Fitting a nanobody to a DUF2283 domain

A surface that mixes nonpolar side chains, carboxylates and exposed backbone poses a chemical problem: a binder must cover the oily parts without stranding the polar ones away from water. The target here, a DUF2283 domain-containing protein from Pseudomonadaceae, offered such a surface where strands met a helical region. None of the nanobodies described was made or assayed; all structures and binding effects were computed.

Target sequence: MEIAIEHHGLRLTLEVYSEDGVDLFTFAGAESIDAPYDVREVGKLLERDAFEIERLGHEELDRVRSINRFDFEESRAA

Starting nanobody: QVQLVESGGSLVQPGGSLRLSCAASGRTSRLQAMGWFRQAPGKEREFVAAIAWKLGTTNYADSAKGRFTLSRDNTKNTVYLQMNSLKPDDTAVYYCAAIRGIRSTSSEENYAYWGQGTQVTVSS

In silico complex, binder last:
């Protein structure tokens, strides 16, 4: 499952997986929205802002799952 | 789940060079980064260098900059730490480690997978 967040003019694609009961993200790609971006600068951004990127990832994952959970629970209850 | 196996630790003279290898196996597509730590006798384990798995970008501790080079072989799921201009202070057990999830690479508490270590000894 993949989600996307926007951070510092980049669209960051994150692959979502669960391990040991914890949701985790793996960086899957970046696209520049408005400005050129060097791959080395993406690496520095991920290092510098790891906490904020993970936080934004969890926010987006929660948003997506609240839609999917509603559909899933309706299916299981039926 | 990832297994890490280090190799290449040896006894070398001051000023010498050594290349360490770390082979990763298992579900390596989920790794964020791989790194090297070292622990000298009586000291805390310390960060040496890390490489981002997807991007290939590197992060070095100040003690490693200019002397050590971290690289990877994408075809073999293997990272290499080339150590040049070795000093007695570099004597330690060197550990390979890997991060799952998006985490800063310099803090050992962020690493989920660890190898068993390889001894590097720099002695005149």
């Amino acid at each position: 499952m993949e989600i996307a967040i926007e951070h510092h003019g980049l669209r960051l694609t994150l692959e979502v997986y669960s391990e040991d009961g914890v949701d985790l993200f793996t960086f899957a790609g970046a696209e520049s929205i408005d400005a050129p971006y060097d791959v080395r600068e993406v690496g520095k951004l991920l290092e510098r802002d790891a906490f904020e990127i993970e936080r934004l990832g969890h926010e987006e994952l929660d948003r997506v799952r609240s839609i999917n959970r509603f559909d899933f629970e309706e299916s299981r209850a039926a | 789940q990832v297994q890490l196996v280090e190799s290449g630790g040896s006894l070398v003279q001051p000023g010498g060079s050594l290349r360490l290898s770390c082979a990763a196996s298992g579900r390596t597509s989920r790794l964020q980064a791989m790194g090297w730590f070292r622990q000298a006798p009586g000291k805390e384990r310390e960060f040496v260098a890390a490489i981002a798995w997807k991007l290939g970008t590197t992060n070095y501790a100040d003690s490693a900059k200019g002397r050590f080079t971290l690289s990877r072989d994408n075809t073999k799921n293997t990272v290499y730490l080339q150590m040049n201009s070795l000093k007695p202070d570099d004597t330690a057990v060197y550990y390979c480690a890997a991060i799952r999830g998006i985490r800063s690479t310099s803090s050992e508490e962020n690493y989920a997978y660890w190898g068993q270590g390889t001894q590097v000894t720099v002695s005149s």

Numbering runs sequentially along each chain and follows no antibody scheme. Each variant was built on, and compared with, the best design so far, called the incumbent.

The variant L55Y+I102N gave a large predicted loss. The binder's Leu55, in CDR2, had rested against target Phe27, Val39 and Val42. Its Ile102, in CDR3, had sat among target Leu14, Phe25, Ala50 and Ile53, pairing backbones with Phe25. Polar groups plausibly suited neither patch, but the variant could not be placed reliably, and the starting design stayed.

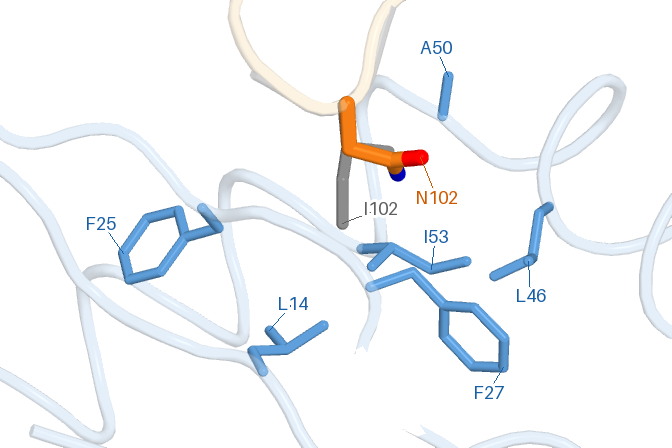
I102N, with the old side chain gray, the new one orange, and target residues, including Leu14, Phe25 and Ile53, blue. Throughout, dashed lines are the polar contacts of just the one model drawn; only those that persist from model to model count as bonds in the text.

With T57A+G101M, computed binding went down. In the incumbent, Thr57 of CDR2 lay against target Gly43, and the backbone of Gly101 in CDR3 hydrogen-bonded to target Tyr17. Methionine may have crowded the loop, though no dependable model of the complex emerged to show it.

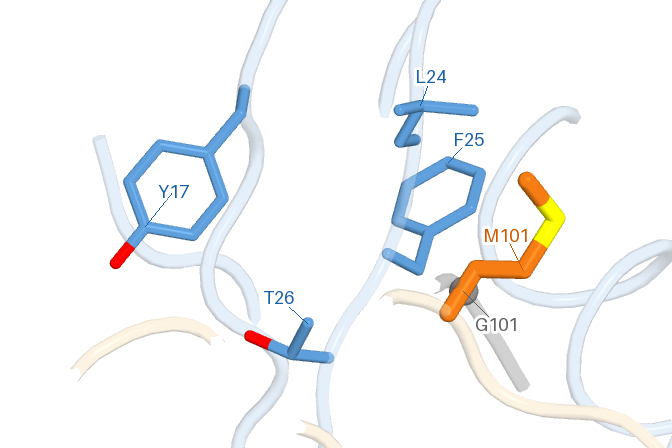
G101M beside target Tyr17, Leu24, Phe25 and Thr26.

A52Y was predicted to be beneficial and became the incumbent. Alanine at this CDR2 position had made no lasting contact, whereas tyrosine reached target Leu46 and hydrogen-bonded to the backbone and side chain of Glu47. Binder Ser106 also gained bonds to Glu47, while Ser104 lost its own. The ring apparently filled unused space beside the helix.

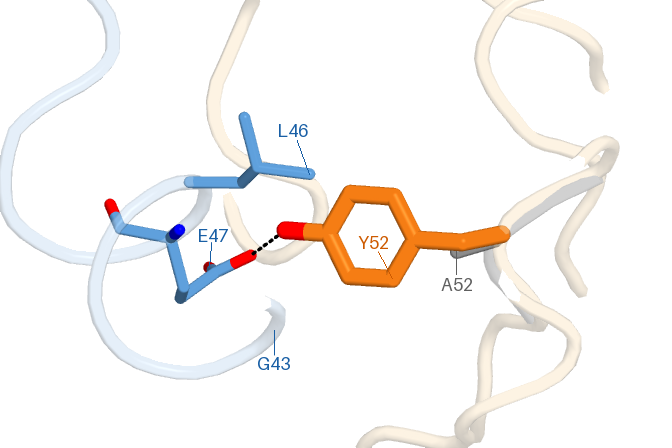
A52Y with target Gly43, Leu46 and Glu47.

Predicted affinity was far lower for L31M+I102Y. Binder Leu31, in CDR1, had only grazed target Thr26, and methionine held no contact. Binder Tyr102 kept the pairing with target Phe25 and bonded to the backbone of Leu46, but gave up isoleucine's packing against Thr26 and Phe27. The new bond may have come at the price of a poorer fit along the strand.

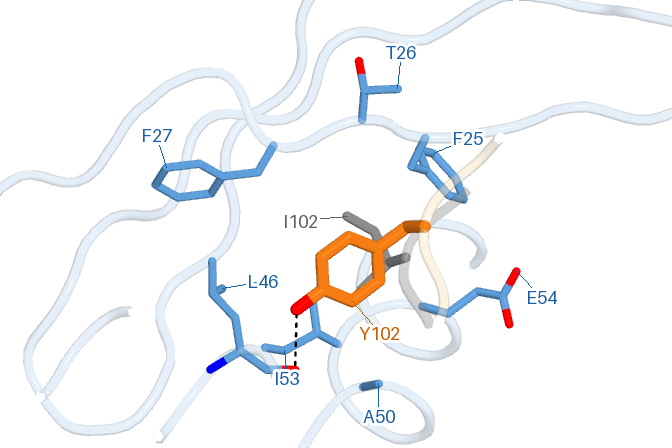
I102Y among target Phe25, Thr26, Phe27, Leu46 and Ile53.

L55W+I102W brought a large predicted loss. Binder Leu55 had touched target Val39 and Val42, and binder Ile102 had bridged strand and helix. Tryptophan kept both positions hydrophobic, so excess bulk was a likely cause, although the variant had no trustworthy placement.

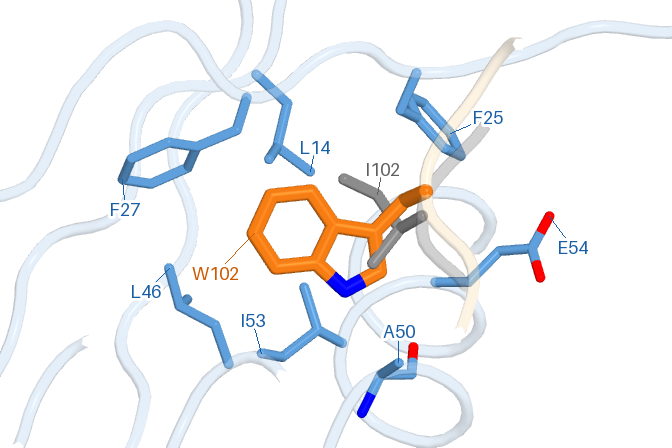
I102W among target Leu14, Phe25, Phe27, Ala50 and Ile53.

Y52F+L55V+N59D+R103K was predicted to be deleterious. The binder's Phe52 and Val55 still made nonpolar contacts, but Phe52 lacked tyrosine's bonds to target Glu47. In CDR2, Asp59 put a negative charge near that glutamate, where asparagine had hydrogen-bonded. In CDR3, Lys103 lost arginine's salt bridge to target Glu54. Any of these changes could have contributed.

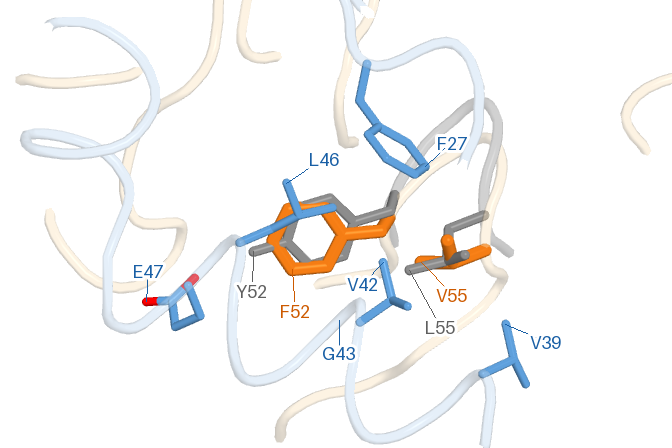
L55V and Y52F with target Phe27, Val39, Val42, Leu46 and Glu47.

Computed binding fell steeply with Y52K+G101D. The swaps removed the ring that met target Leu46 and Glu47, and put a carboxylate where glycine had skimmed target Tyr17, Leu24 and Phe25. Burying either new charge could have been costly, but the structure was too uncertain to tell.

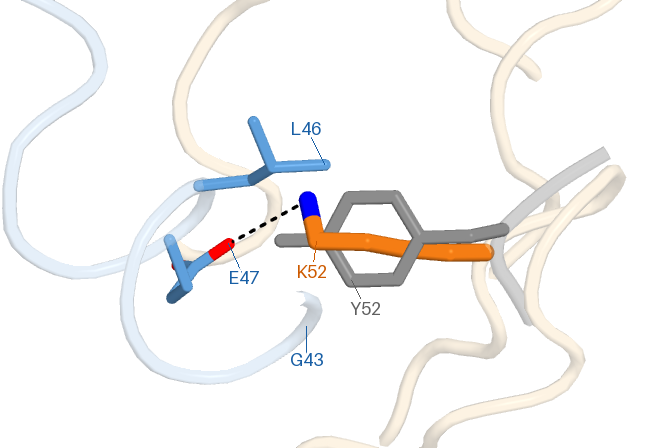
Y52K with target Gly43, Leu46 and Glu47.

Q32N+Y52H+T57Y+R103F produced a predicted gain, and all four swaps were carried forward. In CDR1, Asn32 kept glutamine's bond to the target backbone at Phe27, bonded also to that of Phe25, and touched Thr26. Binder Tyr57 spread over target Val39, Val42, Gly43 and Leu46, where threonine had met only Val39. These additions may have outweighed the losses: binder His52 lay against Phe27 and Leu46 without bonding to Glu47, and Phe103 surrendered the salt bridge to target Glu54.

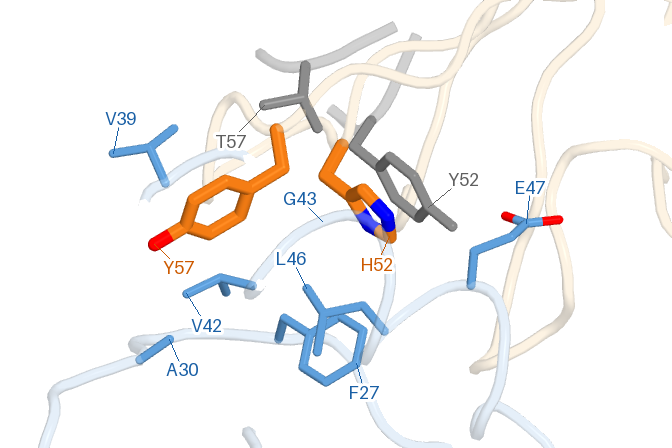
T57Y and Y52H with target Phe27, Val39, Val42, Gly43 and Leu46.

For H52Y+T105V, predicted affinity was higher, making this the incumbent. The restored Tyr52 kept histidine's contacts with target Phe27 and Leu46 and reached the backbone of Glu47 with a hydrogen bond. In CDR3, Val105 lost threonine's side-chain bond to Glu47 but retained the backbone bond, while binder Asn59 engaged target Gly43. Tyrosine's longer reach was a plausible cause, though the swaps were not separated.

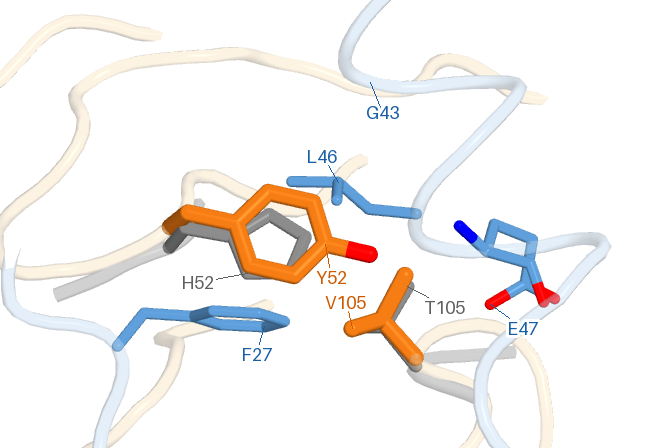
H52Y and T105V with target Phe27, Gly43, Leu46 and Glu47.

R30F+Y57I was predicted to be neutral and was not kept. Phe30, in CDR1, leaned on target Tyr17 as arginine had, and binder Ile57 covered target Val39 and Val42 as tyrosine had. Different side chains seemed able to supply the same packing.

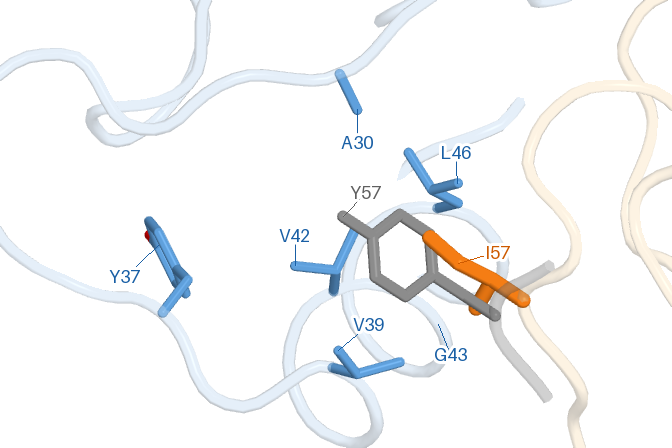
Y57I near target Val39, Val42, Gly43 and Leu46.

A large predicted loss followed R30V+Y57K+T58G+I102P. Binder Tyr57 had covered the target's valine pair, a poor setting for a charge, and proline at binder position 102 removed both isoleucine's shape and a backbone NH. Binder Arg30 had met target Tyr17, while Thr58 had only brushed target Gly43. Without a credible model of the complex, the cause stayed unresolved.

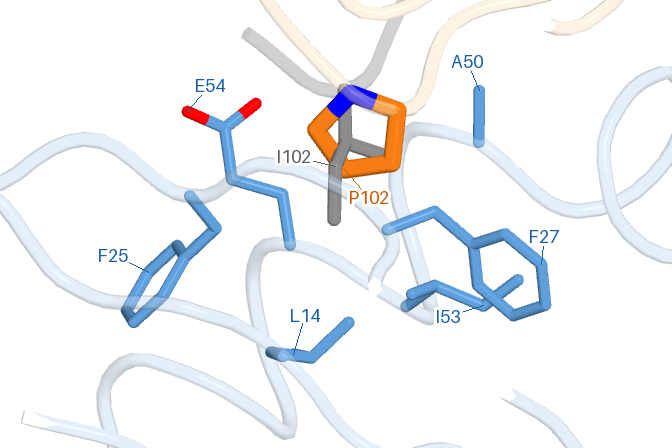
I102P among target Leu14, Phe25, Phe27, Ala50 and Ile53.

Computed binding went up with K54N+R100Y, which became the incumbent. In CDR2, Lys54 had rested on target Thr26; asparagine instead hydrogen-bonded to the backbone of Phe27, a role suited to a short amide. In CDR3, Tyr100 gave up arginine's salt bridge to target Glu19 and scarcely reached Tyr17. The backbone of binder Ser106 also bonded to target Glu47. The salt bridge was evidently dispensable in this combination.

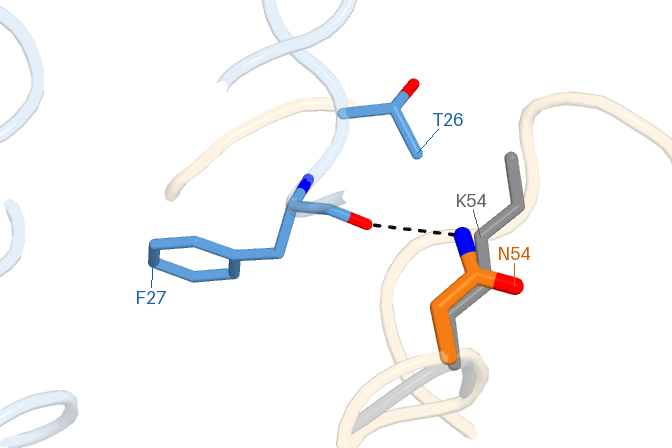
K54N beside target Thr26 and Phe27.

L55F was predicted to be strongly deleterious. The binder's leucine had fitted against target Phe27, Gly29 and Ala30. Phenylalanine left Ala30 and picked up Ala28 and Leu46. Those contacts alone did not explain so large a drop, though a rigid ring may have fitted less well than a branched chain.

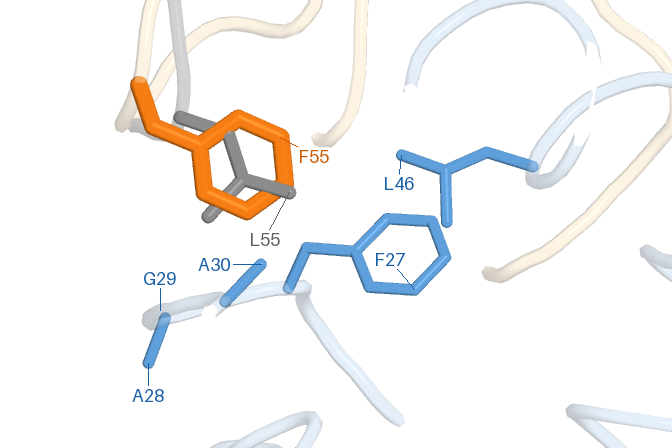
L55F with target Phe27, Ala28, Gly29, Ala30 and Leu46.

L31I+G101S lowered predicted affinity. Both positions made only glancing contact before and after. Elsewhere, however, binder Asn32 lost its bond to the backbone of target Phe25, and binder Ile102 withdrew from target Leu14 and Ala50. The swaps may have acted indirectly, by displacing their neighbors.

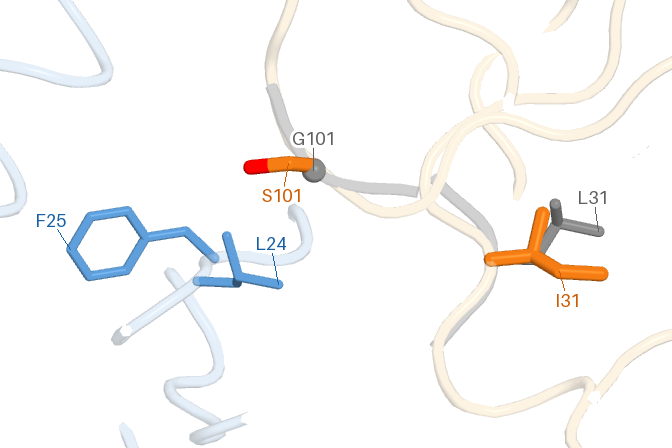
G101S and L31I with target Leu24 and Phe25.

S104R left computed binding about level, so the incumbent stood. The CDR3 serine had hydrogen-bonded to target Glu47; arginine lay along that residue and bonded to the backbone of Arg48. It formed no salt bridge, and the exchange appeared roughly even.

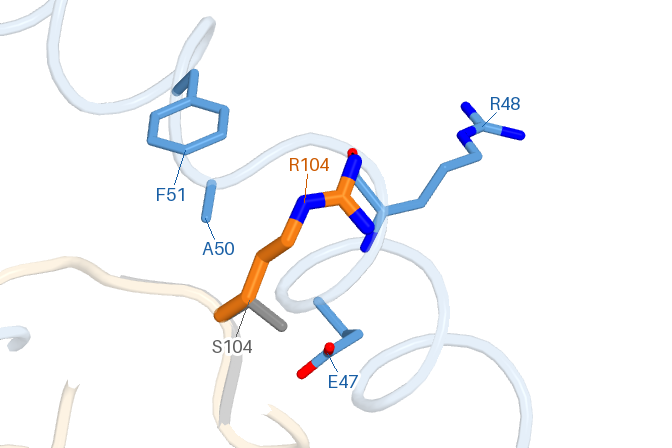
S104R near target Glu47, Arg48, Ala50 and Phe51.

The variant R30S+N32S+N54T+G101R gave a predicted loss. The short serines let go of the target strands, forfeiting packing on Tyr17 and hydrogen bonds to Phe25, Thr26 and Phe27. Binder Thr54 preserved the bond to Phe27, and Arg101 gained contact with target Leu24 and a salt bridge to Glu54. The new interactions apparently did not make up the difference.

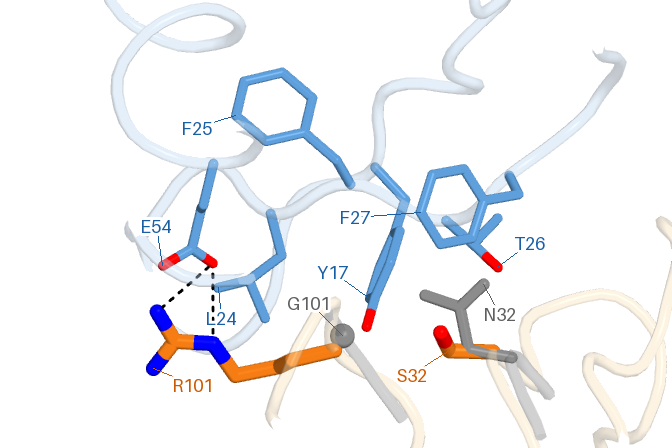
N32S and G101R with target Leu24, Phe25, Thr26, Phe27 and Glu54.

Y52F alone was predicted to be neutral, and tyrosine was retained. Phenylalanine lost the bond to the backbone of target Glu47 but still covered Phe27 and Leu46 and added Gly43. This suggested that the ring mattered more than its hydroxyl, and that the earlier loss involving Y52F may have come from its companion swaps.

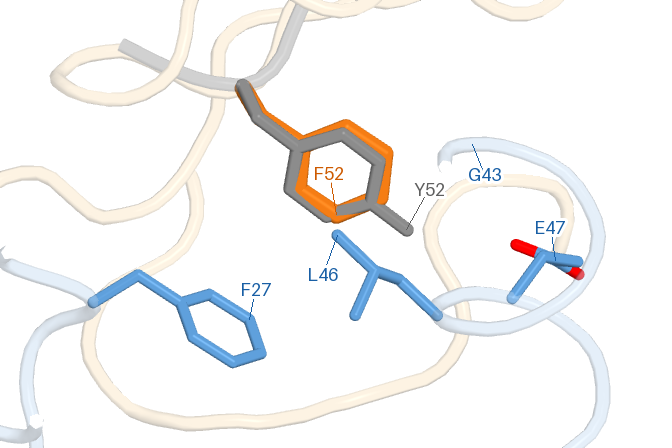
Y52F with target Phe27, Gly43, Leu46 and Glu47.

With Y52H+G101L, computed binding dropped sharply. Binder His52 kept the ring contacts but lost the bond to target Glu47. Binder Leu101 met target Leu24, while its neighbor Ile102 lost target Leu14. Because phenylalanine had shed the same bond at little cost, and histidine had once appeared in a gain, suspicion fell on replacing glycine, without proof.

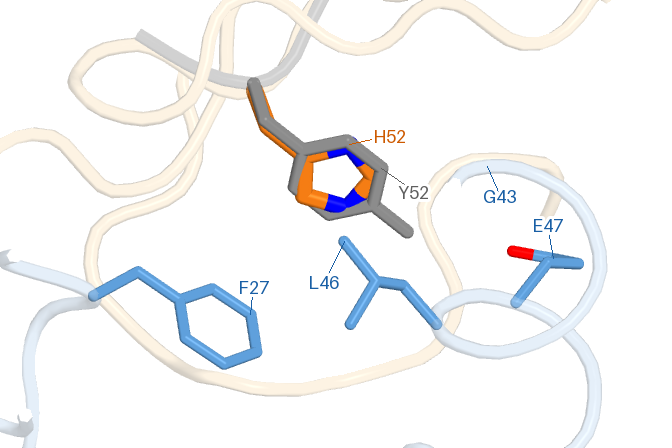
Y52H with target Phe27, Gly43, Leu46 and Glu47.

R30K made no appreciable difference to predicted affinity and was not adopted. Lysine preserved the packing against target Tyr17 and the bond from its own backbone to Thr26. It added a salt bridge to target Glu15, perhaps too exposed to water to contribute much.

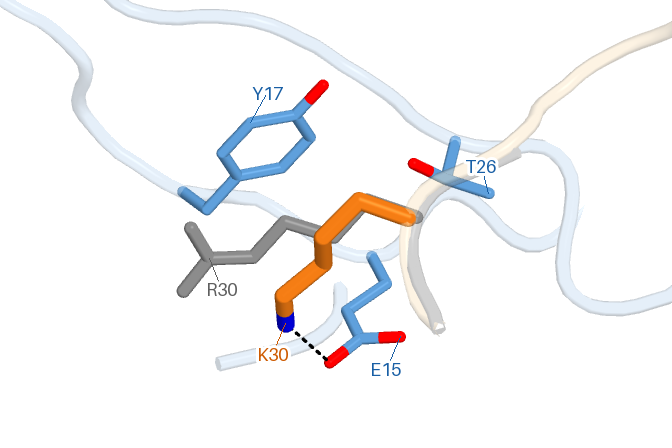
R30K beside target Glu15, Tyr17 and Thr26.

The best design overall was therefore Q32N+A52Y+K54N+T57Y+R100Y+R103F+T105V. Its predicted affinity was far higher than that of the start, and its interface was modelled with confidence.

Final nanobody: QVQLVESGGSLVQPGGSLRLSCAASGRTSRLNAMGWFRQAPGKEREFVAAIYWNLGYTNYADSAKGRFTLSRDNTKNTVYLQMNSLKPDDTAVYYCAAIYGIFSVSSEENYAYWGQGTQVTVSS

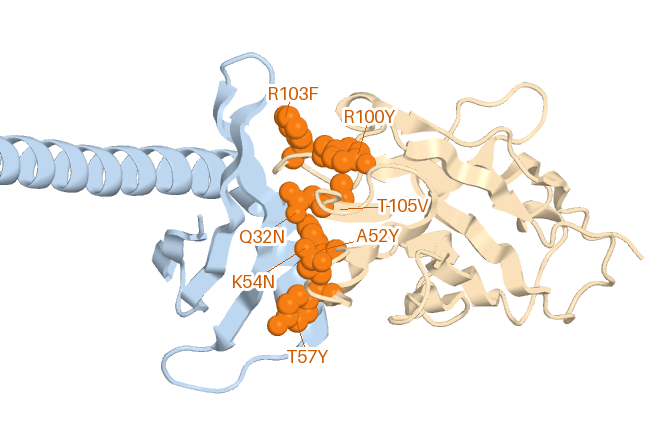
The final complex, with the target pale blue, the binder pale orange, and side chains that differ from the start as orange spheres.

The predictions favored a binder with closely fitted nonpolar side chains. At binder position 52 they favored tyrosine or phenylalanine over target Phe27 and Leu46; A52Y was the only gain traced to a single swap. They favored leucine at 55, beside the target strand, and isoleucine at 102, between strands and helix. Every replacement of Ile102 accompanied a large loss, though always alongside other swaps. Position 57 accepted tyrosine or isoleucine over target Val39 and Val42.

Around this core, the predictions favored short amides at binder positions 32 and 54 to bond with the target's strand backbone, and hydrogen bonds from binder residues 104 to 106 to target Glu47. Positions 30 and 104 tolerated some change, and added salt bridges brought no evident benefit. The models argued against aromatic bulk at 55 or 102 and, less directly, against asparagine or proline at 102, any of the tested replacements for Gly101, lysine on the nonpolar patches, and a negative charge beside target Glu47.